Side-chain replacements in a nanobody designed against a Rhizobium Rop-like protein

The target was the Rop-like protein from Rhizobium: MSHLENLKGKRHIFQFYVGKAEVRAAKATEDRDFELADLLGSLSSIIREEIQELNDEIADWEYEEAN

The starting nanobody, numbered sequentially along its chain, was: QVQLQESGGGLVQAGGSLRLSCAASGITSNKYSLAWYRQTPGKQRERIAIIFSNGATIYVDSVKGRFTISRDDAKNTMYLQMNSLIPEDTAVYYCNLRERLSSGSETFWGRGTQVTVSS

Backbone model:
């Protein structure tokens, strides 16, 4: 499996889990469990930053392959 | 182990200029890219400029024409020349190095330097 395929796979996994965290945070808010909602929101923020860094890395790798 | 140290941050008036430096040590590959990111409180870090090992550069639209990234490989140092600064440029600026290896890549971050643009 190429490095690019590994990066895209990792991004897909992180996208899956950020989605789960945000759905669960919304439920926690609805249930007035604001401590859990805040923790899940913080986790989602961290995962989204990792996704953005993966997006940058994937784009850079694709550029380097073409040039 | 690659280590990165930013310098040159500070307080500057709107319309002014500032030059950031990023000194790198421990590089083991001749294929690496260098980038500047910035972060304001409560927001995610955003990449604003990158320079590849071949010298090609890419900028985000918000800094195009005002900021210039450059590298001096003899000194293992990257620079960000920031001109026509506006208060919206206020952030912590991080240098980033991505080293291309046979098994993939490795990413390294500096600790950041504060840039504050007053009106």
């Amino acid at each position: 499996m190429s490095h690019l395929e590994n990066l895209k796979g990792k991004r897909h996994i992180f996208q899956f889990y950020v989605g789960k965290a945000e759905v669960r945070a919304a439920k926690a808010t609805e249930d007035r469990d604001f401590e859990l909602a805040d923790l899940l929101g913080s986790l989602s923020s961290i995962i989204r930053e990792e996704i953005q860094e993966l997006n940058d890395e994937i784009a850079d790798w694709e550029y380097e392959e073409a040039n | 182990q690659v280590q990165l140290q930013e310098s040159g941050g500070g307080l500057v008036q709107a319309g002014g200029s500032l030059r950031l430096s990023c000194a790198a040590s421990g590089i083991t590959s001749n294929k690496y890219s260098l980038a500047w990111y910035r972060q304001t409180p409560g927001k995610q870090r955003e990449r604003i400029a990158i320079i590849f090992s071949n010298g090609a550069t890419i900028y985000v639209d918000s800094v195009k024409g005002r900021f210039t990234i450059s590298r001096d490989d003899a000194k293992n140092t990257m620079y960000l020349q920031m001109n026509s600064l506006i208060p919206e440029d206020t952030a912590v600026y991080y240098c980033n190095l991505r080293e291309r290896l046979s098994s993939g890549s490795e990413t390294f971050w500096g600790r950041g330097t504060q840039v504050t643009v007053s009106s």

All structures and outcomes came from a prediction model, not from measurement, and real binding may differ.

The first mutant of the nanobody was F52R/N54Y/R98N. In CDR2, F52 had rested against target D60, Y63 and E64, and N54 had grazed Y63 and N67; in CDR3, R98 had lain against E57 and formed a salt bridge with D60. The mutant was predicted to bind far worse than the starting sequence, which remained the working design. It could not be placed reliably on the target, possibly because a packing surface and a charge pair were removed together.

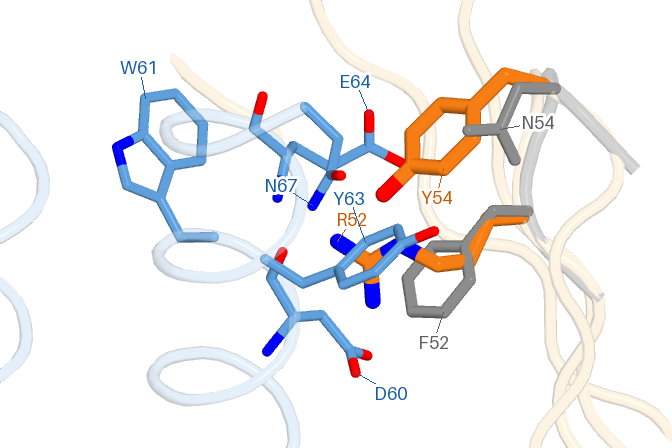
F52R and N54Y overlaid on the earlier pose near target D60, W61, Y63, E64 and N67, with old side chains gray, new ones orange and target residues blue. Each close-up shows one of several predicted models, with close polar atoms joined by dashes; the text goes by what most predictions agree on, which may be fewer bonds.

S53G/R100G/G104L replaced R100, which lay against target W61 and paired with E65, along with S53, which had no stable contact, and G104, which brushed H3 and W61. Predicted binding was far worse, and no dependable complex emerged. Glycine at 100 would leave no side chain to cover W61, and both new glycines may have loosened their loops.

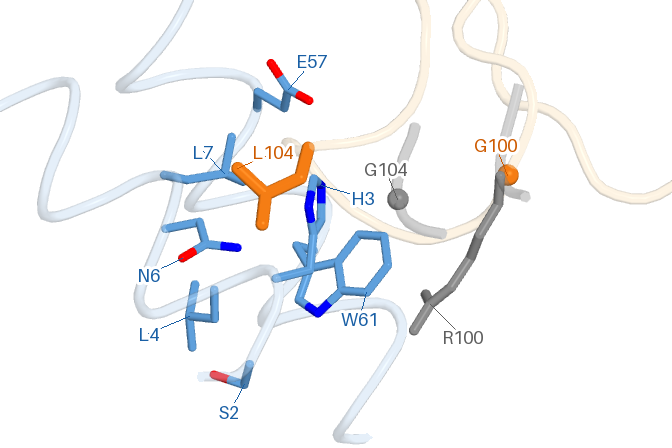
G104L and R100G overlaid on the earlier pose near target H3, E57 and W61.

N54D/S103D/G104Q altered the edge of the interface, where N54 grazed target Y63 and N67, G104 brushed H3 and W61, and S103 had no regular partner. This mutant was predicted to bind better and became the working design. D54 only skimmed target Y63, as D103 and Q104 did H3 and W61, so the contacts did not explain the gain.

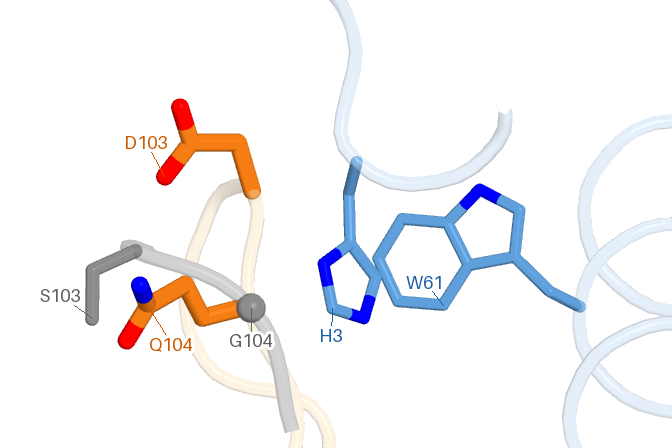
G104Q and S103D with target H3 and W61.

Next came F52L/D54R/R100K. F52 had covered target D60, Y63 and E64, D54 had skimmed Y63, and R100 had lain against W61 and E64 while pairing with E64 and E65. The mutant was predicted to bind far worse and had no credible placement. Since lysine kept the charge at 100, positive charge there was apparently not enough to carry the other changes.

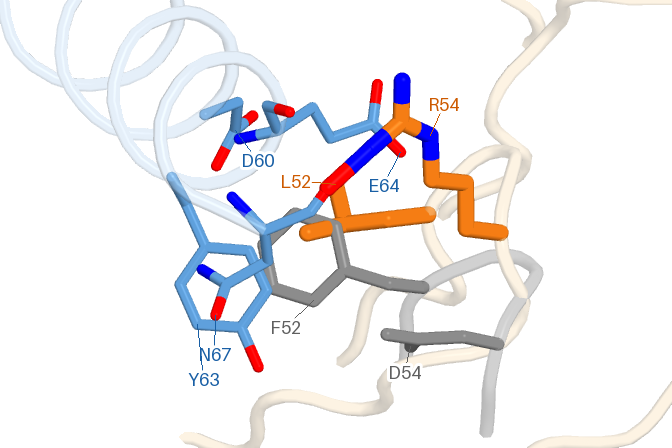
F52L and D54R with target D60, Y63, E64 and N67.

L34M/F52L again removed the ring lying on target D60, Y63 and E64, together with a CDR1 leucine that had no lasting target contact. Binding was predicted to be worse, and the pose was uncertain. Branched leucine may have fitted poorly at 52, although an effect of M34 on the nanobody's fold could not be excluded.

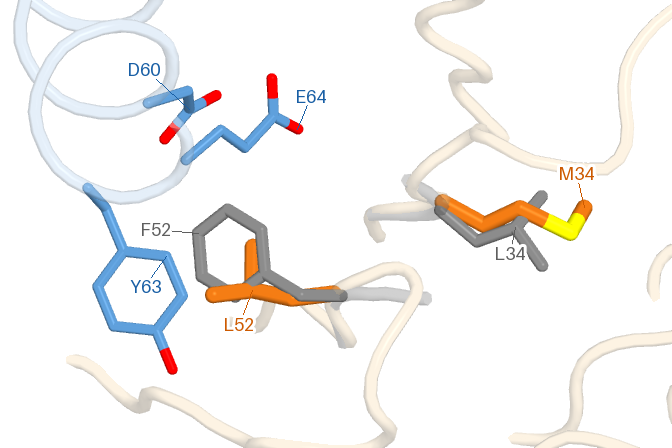
F52L and L34M overlaid on the earlier pose near target D60, Y63 and E64.

A56S/R100F/S102D exchanged the arginine that met target W61, E64 and E65, plus A56 and S102, which lightly touched Y63 and W61, respectively. Predicted to bind far better, it became the working design. F100 packed against target D60, W61 and E64, and S56 leaned on Y63 and hydrogen-bonded to it. Elsewhere, binder K31 settled against target E64 and bonded to its backbone, while the backbone of binder S53 also bonded to E64. An aromatic ring beside W61 and a hydroxyl beside Y63 plausibly outweighed the lost salt bridges, though neither was tested alone.

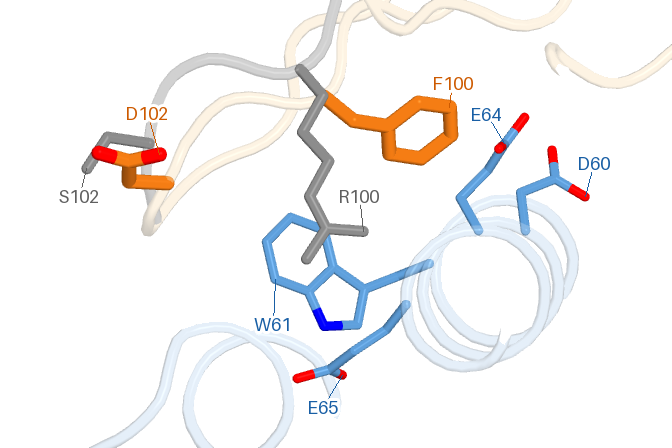
R100F and S102D with target D60, W61, E64 and E65.

K31R/S33F/F52M changed residues surrounding target E64: K31 held its backbone, S33 grazed it and D60, and F52 covered it along with D60 and Y63. The prediction was for worse binding. R31 formed a salt bridge with E64, and F33 took over the packing on D60, Y63 and E64, leaving M52 only Y63. Binder Q44 and S105 gained bonds to target R48 and W61, but binder S53 lost its bonds to E64 and D54 its packing on Y63. The bulk of F33 may have displaced CDR2.

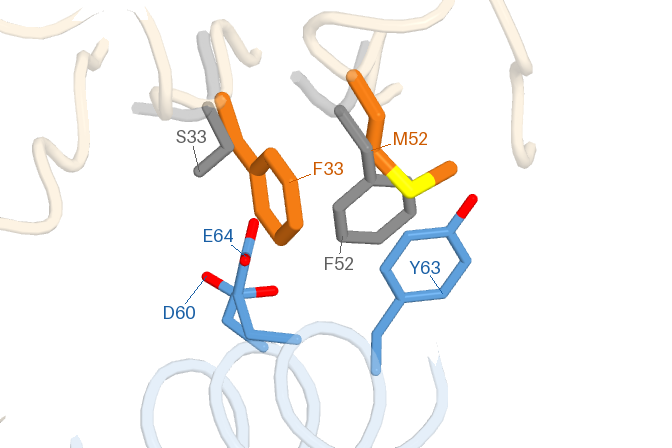
F52M and S33F with target D60, Y63 and E64.

F52M/L101Y combined the same replacement over target D60, Y63 and E64 with one at L101, which brushed W61. This mutant was predicted to bind better and was adopted as the working design. M52 kept the ring's partners, Y101 stayed marginal, and binder K31 gained a salt bridge with target E64, although S56 no longer packed on Y63. Flexible methionine seemed to suit this surface when position 33 stayed small, but its contribution could not be separated from that of Y101.

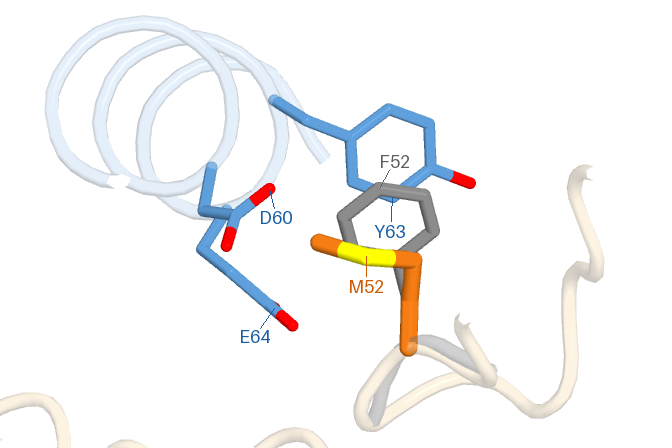
F52M with target D60, Y63 and E64.

In K31Y/D54R/S105Q, each original residue had made hydrogen bonds: K31 to target E64, alongside its salt bridge, D54 by now to Y63, and S105 to H3 and E57 while resting on W61. Far worse binding was predicted, with no reliable pose. Losing the lysine's charge and lengthening two short polar side chains probably disrupted these links.

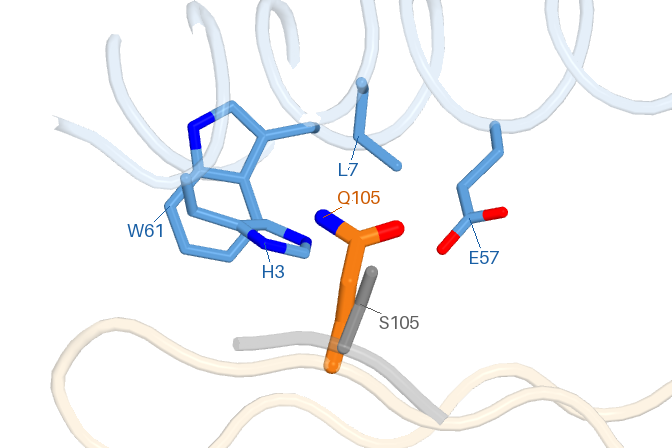
S105Q overlaid on the earlier pose near target H3, L7, E57 and W61.

K31L/S56I/T107S replaced the lysine on target E64, the serine bonded to Y63 and a threonine that just reached E57. It was predicted to bind far worse, and its position on the target was unresolved. A likely cause was that leucine and isoleucine side chains can form neither hydrogen bonds nor salt bridges.

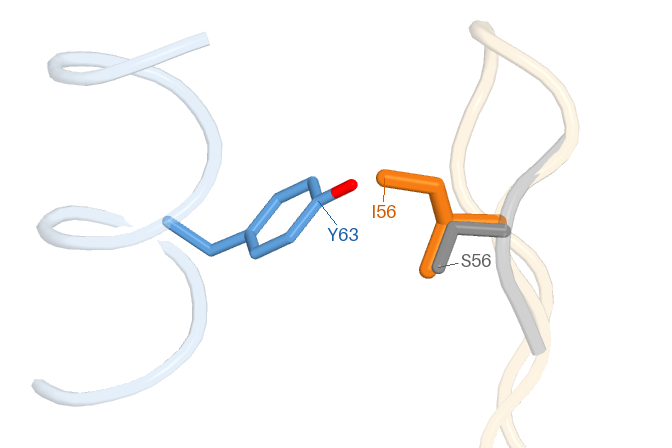
S56I overlaid on the earlier pose near target Y63.

R98K/D102N involved the arginine that bridged target E57 and D60 and an aspartate at the fringe of W61. The mutant was predicted to bind worse. K98 touched both acids but paired only with D60, N102 remained peripheral, and binder K31 lost its salt bridge to E64. Arginine's broad guanidinium group could presumably span two carboxylates where lysine's amine could not.

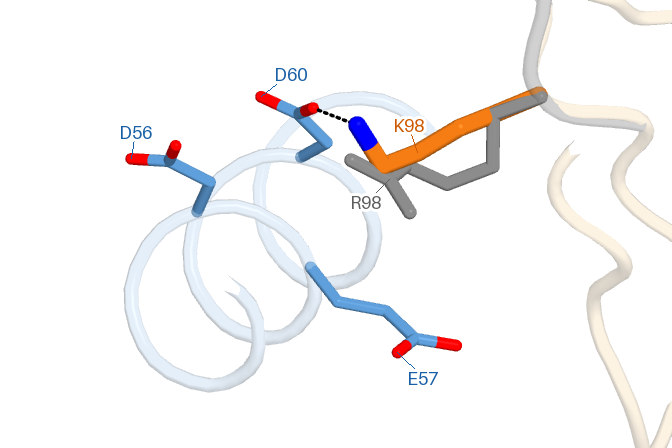
R98K with target D56, E57 and D60.

Before the replacements S33K/S53D/Y101L, S33 had grazed target D60 and E64, S53 had bonded to E64 through backbone and side chain, and Y101 had brushed W61. Predicted binding became far worse. K33 paired with target D60, and binder R47 and W109 gained contacts with D56 and E53, but D53 put a negative charge beside E64. Binder K31 lost its hydrogen bond and packing there, and R45 its salt bridge to target E53. Repulsion from E64 probably outweighed the additions.

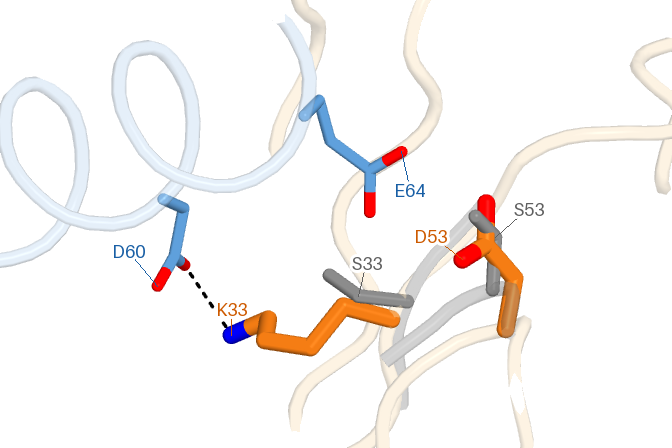
S33K and S53D with target D60 and E64.

S56T/F100L/D102L altered the serine bonded to target Y63, the ring on D60, W61 and E64, and the aspartate near W61. This combination was predicted to bind far worse. T56 kept the hydrogen bond and L102 stayed peripheral, but L100 no longer reached D60, and binder M52 lost its packing on D60 and E64. Leucine may have been too small to seat the neighboring loops as phenylalanine had.

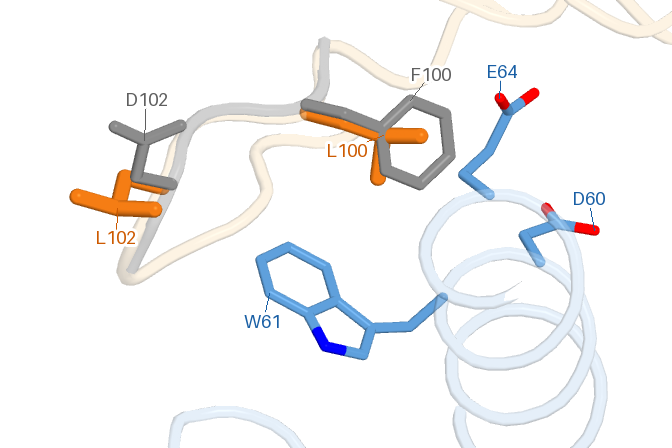
F100L and D102L with target D60, W61 and E64.

S33N/S53G exchanged two serines, the first in slight contact with target D60 and E64 and the second bonded to E64. Worse binding was predicted. N33 remained marginal, G53 made no stable contact, and binder M52 slipped off D60 and E64. This suggested that S53 helped hold CDR2 against the target helix.

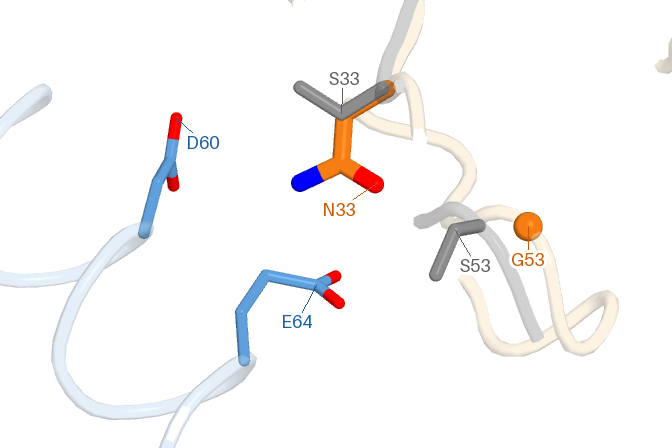
S33N and S53G with target D60 and E64.

D54E/F100G lengthened the acid bonded to target Y63 and removed the ring covering D60, W61 and E64. The mutant was predicted to bind far worse and gave no trustworthy complex. Lost packing at 100 was a plausible cause, in line with the earlier glycine and leucine mutants, though E54 may have contributed.

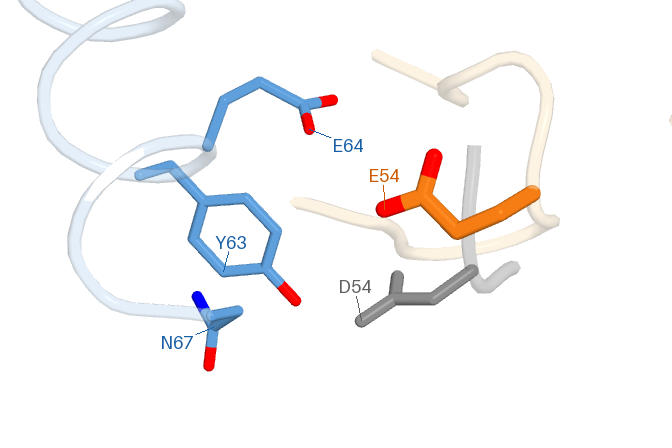
D54E with target Y63, E64 and N67.

S53I/R98N/D102Q replaced the serine on target E64, the arginine between E57 and D60, and the aspartate bordering W61. Binding was again predicted to be far worse, without a settled pose. Isoleucine lacks a hydroxyl and asparagine is short and neutral, so polar anchors in both CDR2 and CDR3 were probably lost.

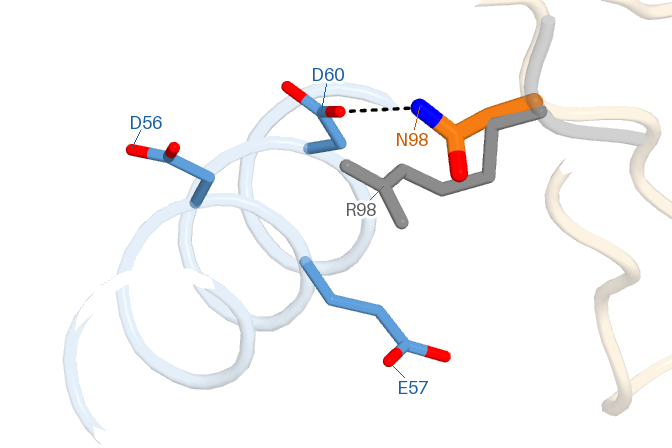
R98N with target D56, E57 and D60.

S56G/F100L trimmed the side chains facing target Y63 and the D60, W61 and E64 patch. The model predicted far worse binding. G56 only grazed Y63, L100 again missed D60, and target E64 lost its backbone bond from binder K31 and its packing with M52. The recurring loss at D60 supported a need for the larger ring, although the missing hydroxyl at 56 may also have mattered.

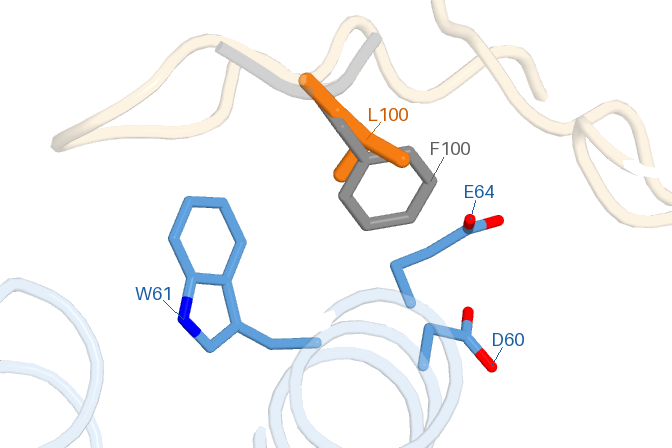
F100L with target D60, W61 and E64.

R98K/Q104G changed the arginine paired with target E57 and D60 and a glutamine that brushed H3 and W61. It was predicted to bind far worse. K98 kept only the D60 salt bridge, and G104 remained marginal. Also lost were binder K31's salt bridge to target E64, Y37's hydrogen bond to D56 and S105's backbone bond to H3. Both lysine mutants thus pointed to arginine's value at 98, and glycine may additionally have loosened CDR3.

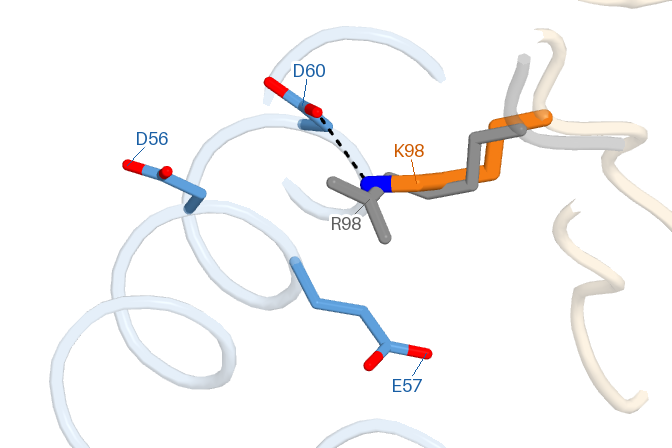
R98K with target D56, E57 and D60.

The best design overall carried F52M/N54D/A56S/R100F/L101Y/S102D/S103D/G104Q and was predicted to bind far better than the start, with a confidently modelled interface. Its sequence was: QVQLQESGGGLVQAGGSLRLSCAASGITSNKYSLAWYRQTPGKQRERIAIIMSDGSTIYVDSVKGRFTISRDDAKNTMYLQMNSLIPEDTAVYYCNLREFYDDQSETFWGRGTQVTVSS

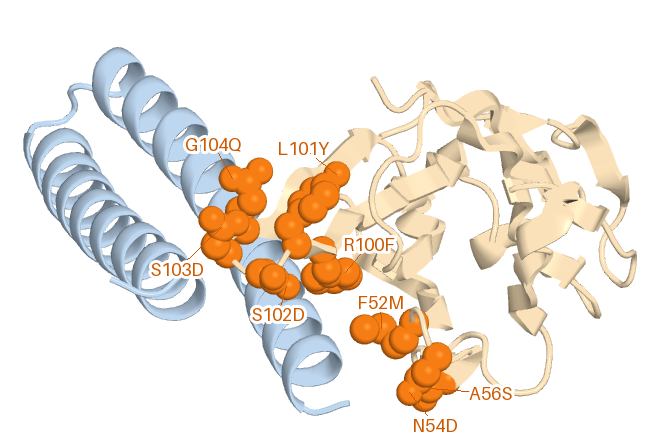
The whole final complex, with the target pale blue, the binder pale orange and side chains that differ from the start as orange spheres.

Taken together, the predictions favored a binder that paired with the acids of the target helix while covering the surface around W61 and Y63. They favored arginine at binder position 98 for target E57 and D60, and lysine at 31 for E64. Packing was best supplied by phenylalanine at 100, over D60, W61 and E64, and methionine or phenylalanine at 52, over D60, Y63 and E64. Short polar binder residues completed the site: S53 on E64, D54 and S56 on Y63, and S105 on H3 and E57. Framework residues Y37, Q44, R45 and R47, never varied, met the target from E49 to D60.

Because replacements always came in groups, single-position preferences remained inferences. With that limit, the predictions favored avoiding lysine or asparagine at 98, leucine at 52, leucine or glycine at 100, uncharged residues at 31, larger side chains at 33, and loss of the serines at 53 and 56, particularly where this put an acid beside target E64.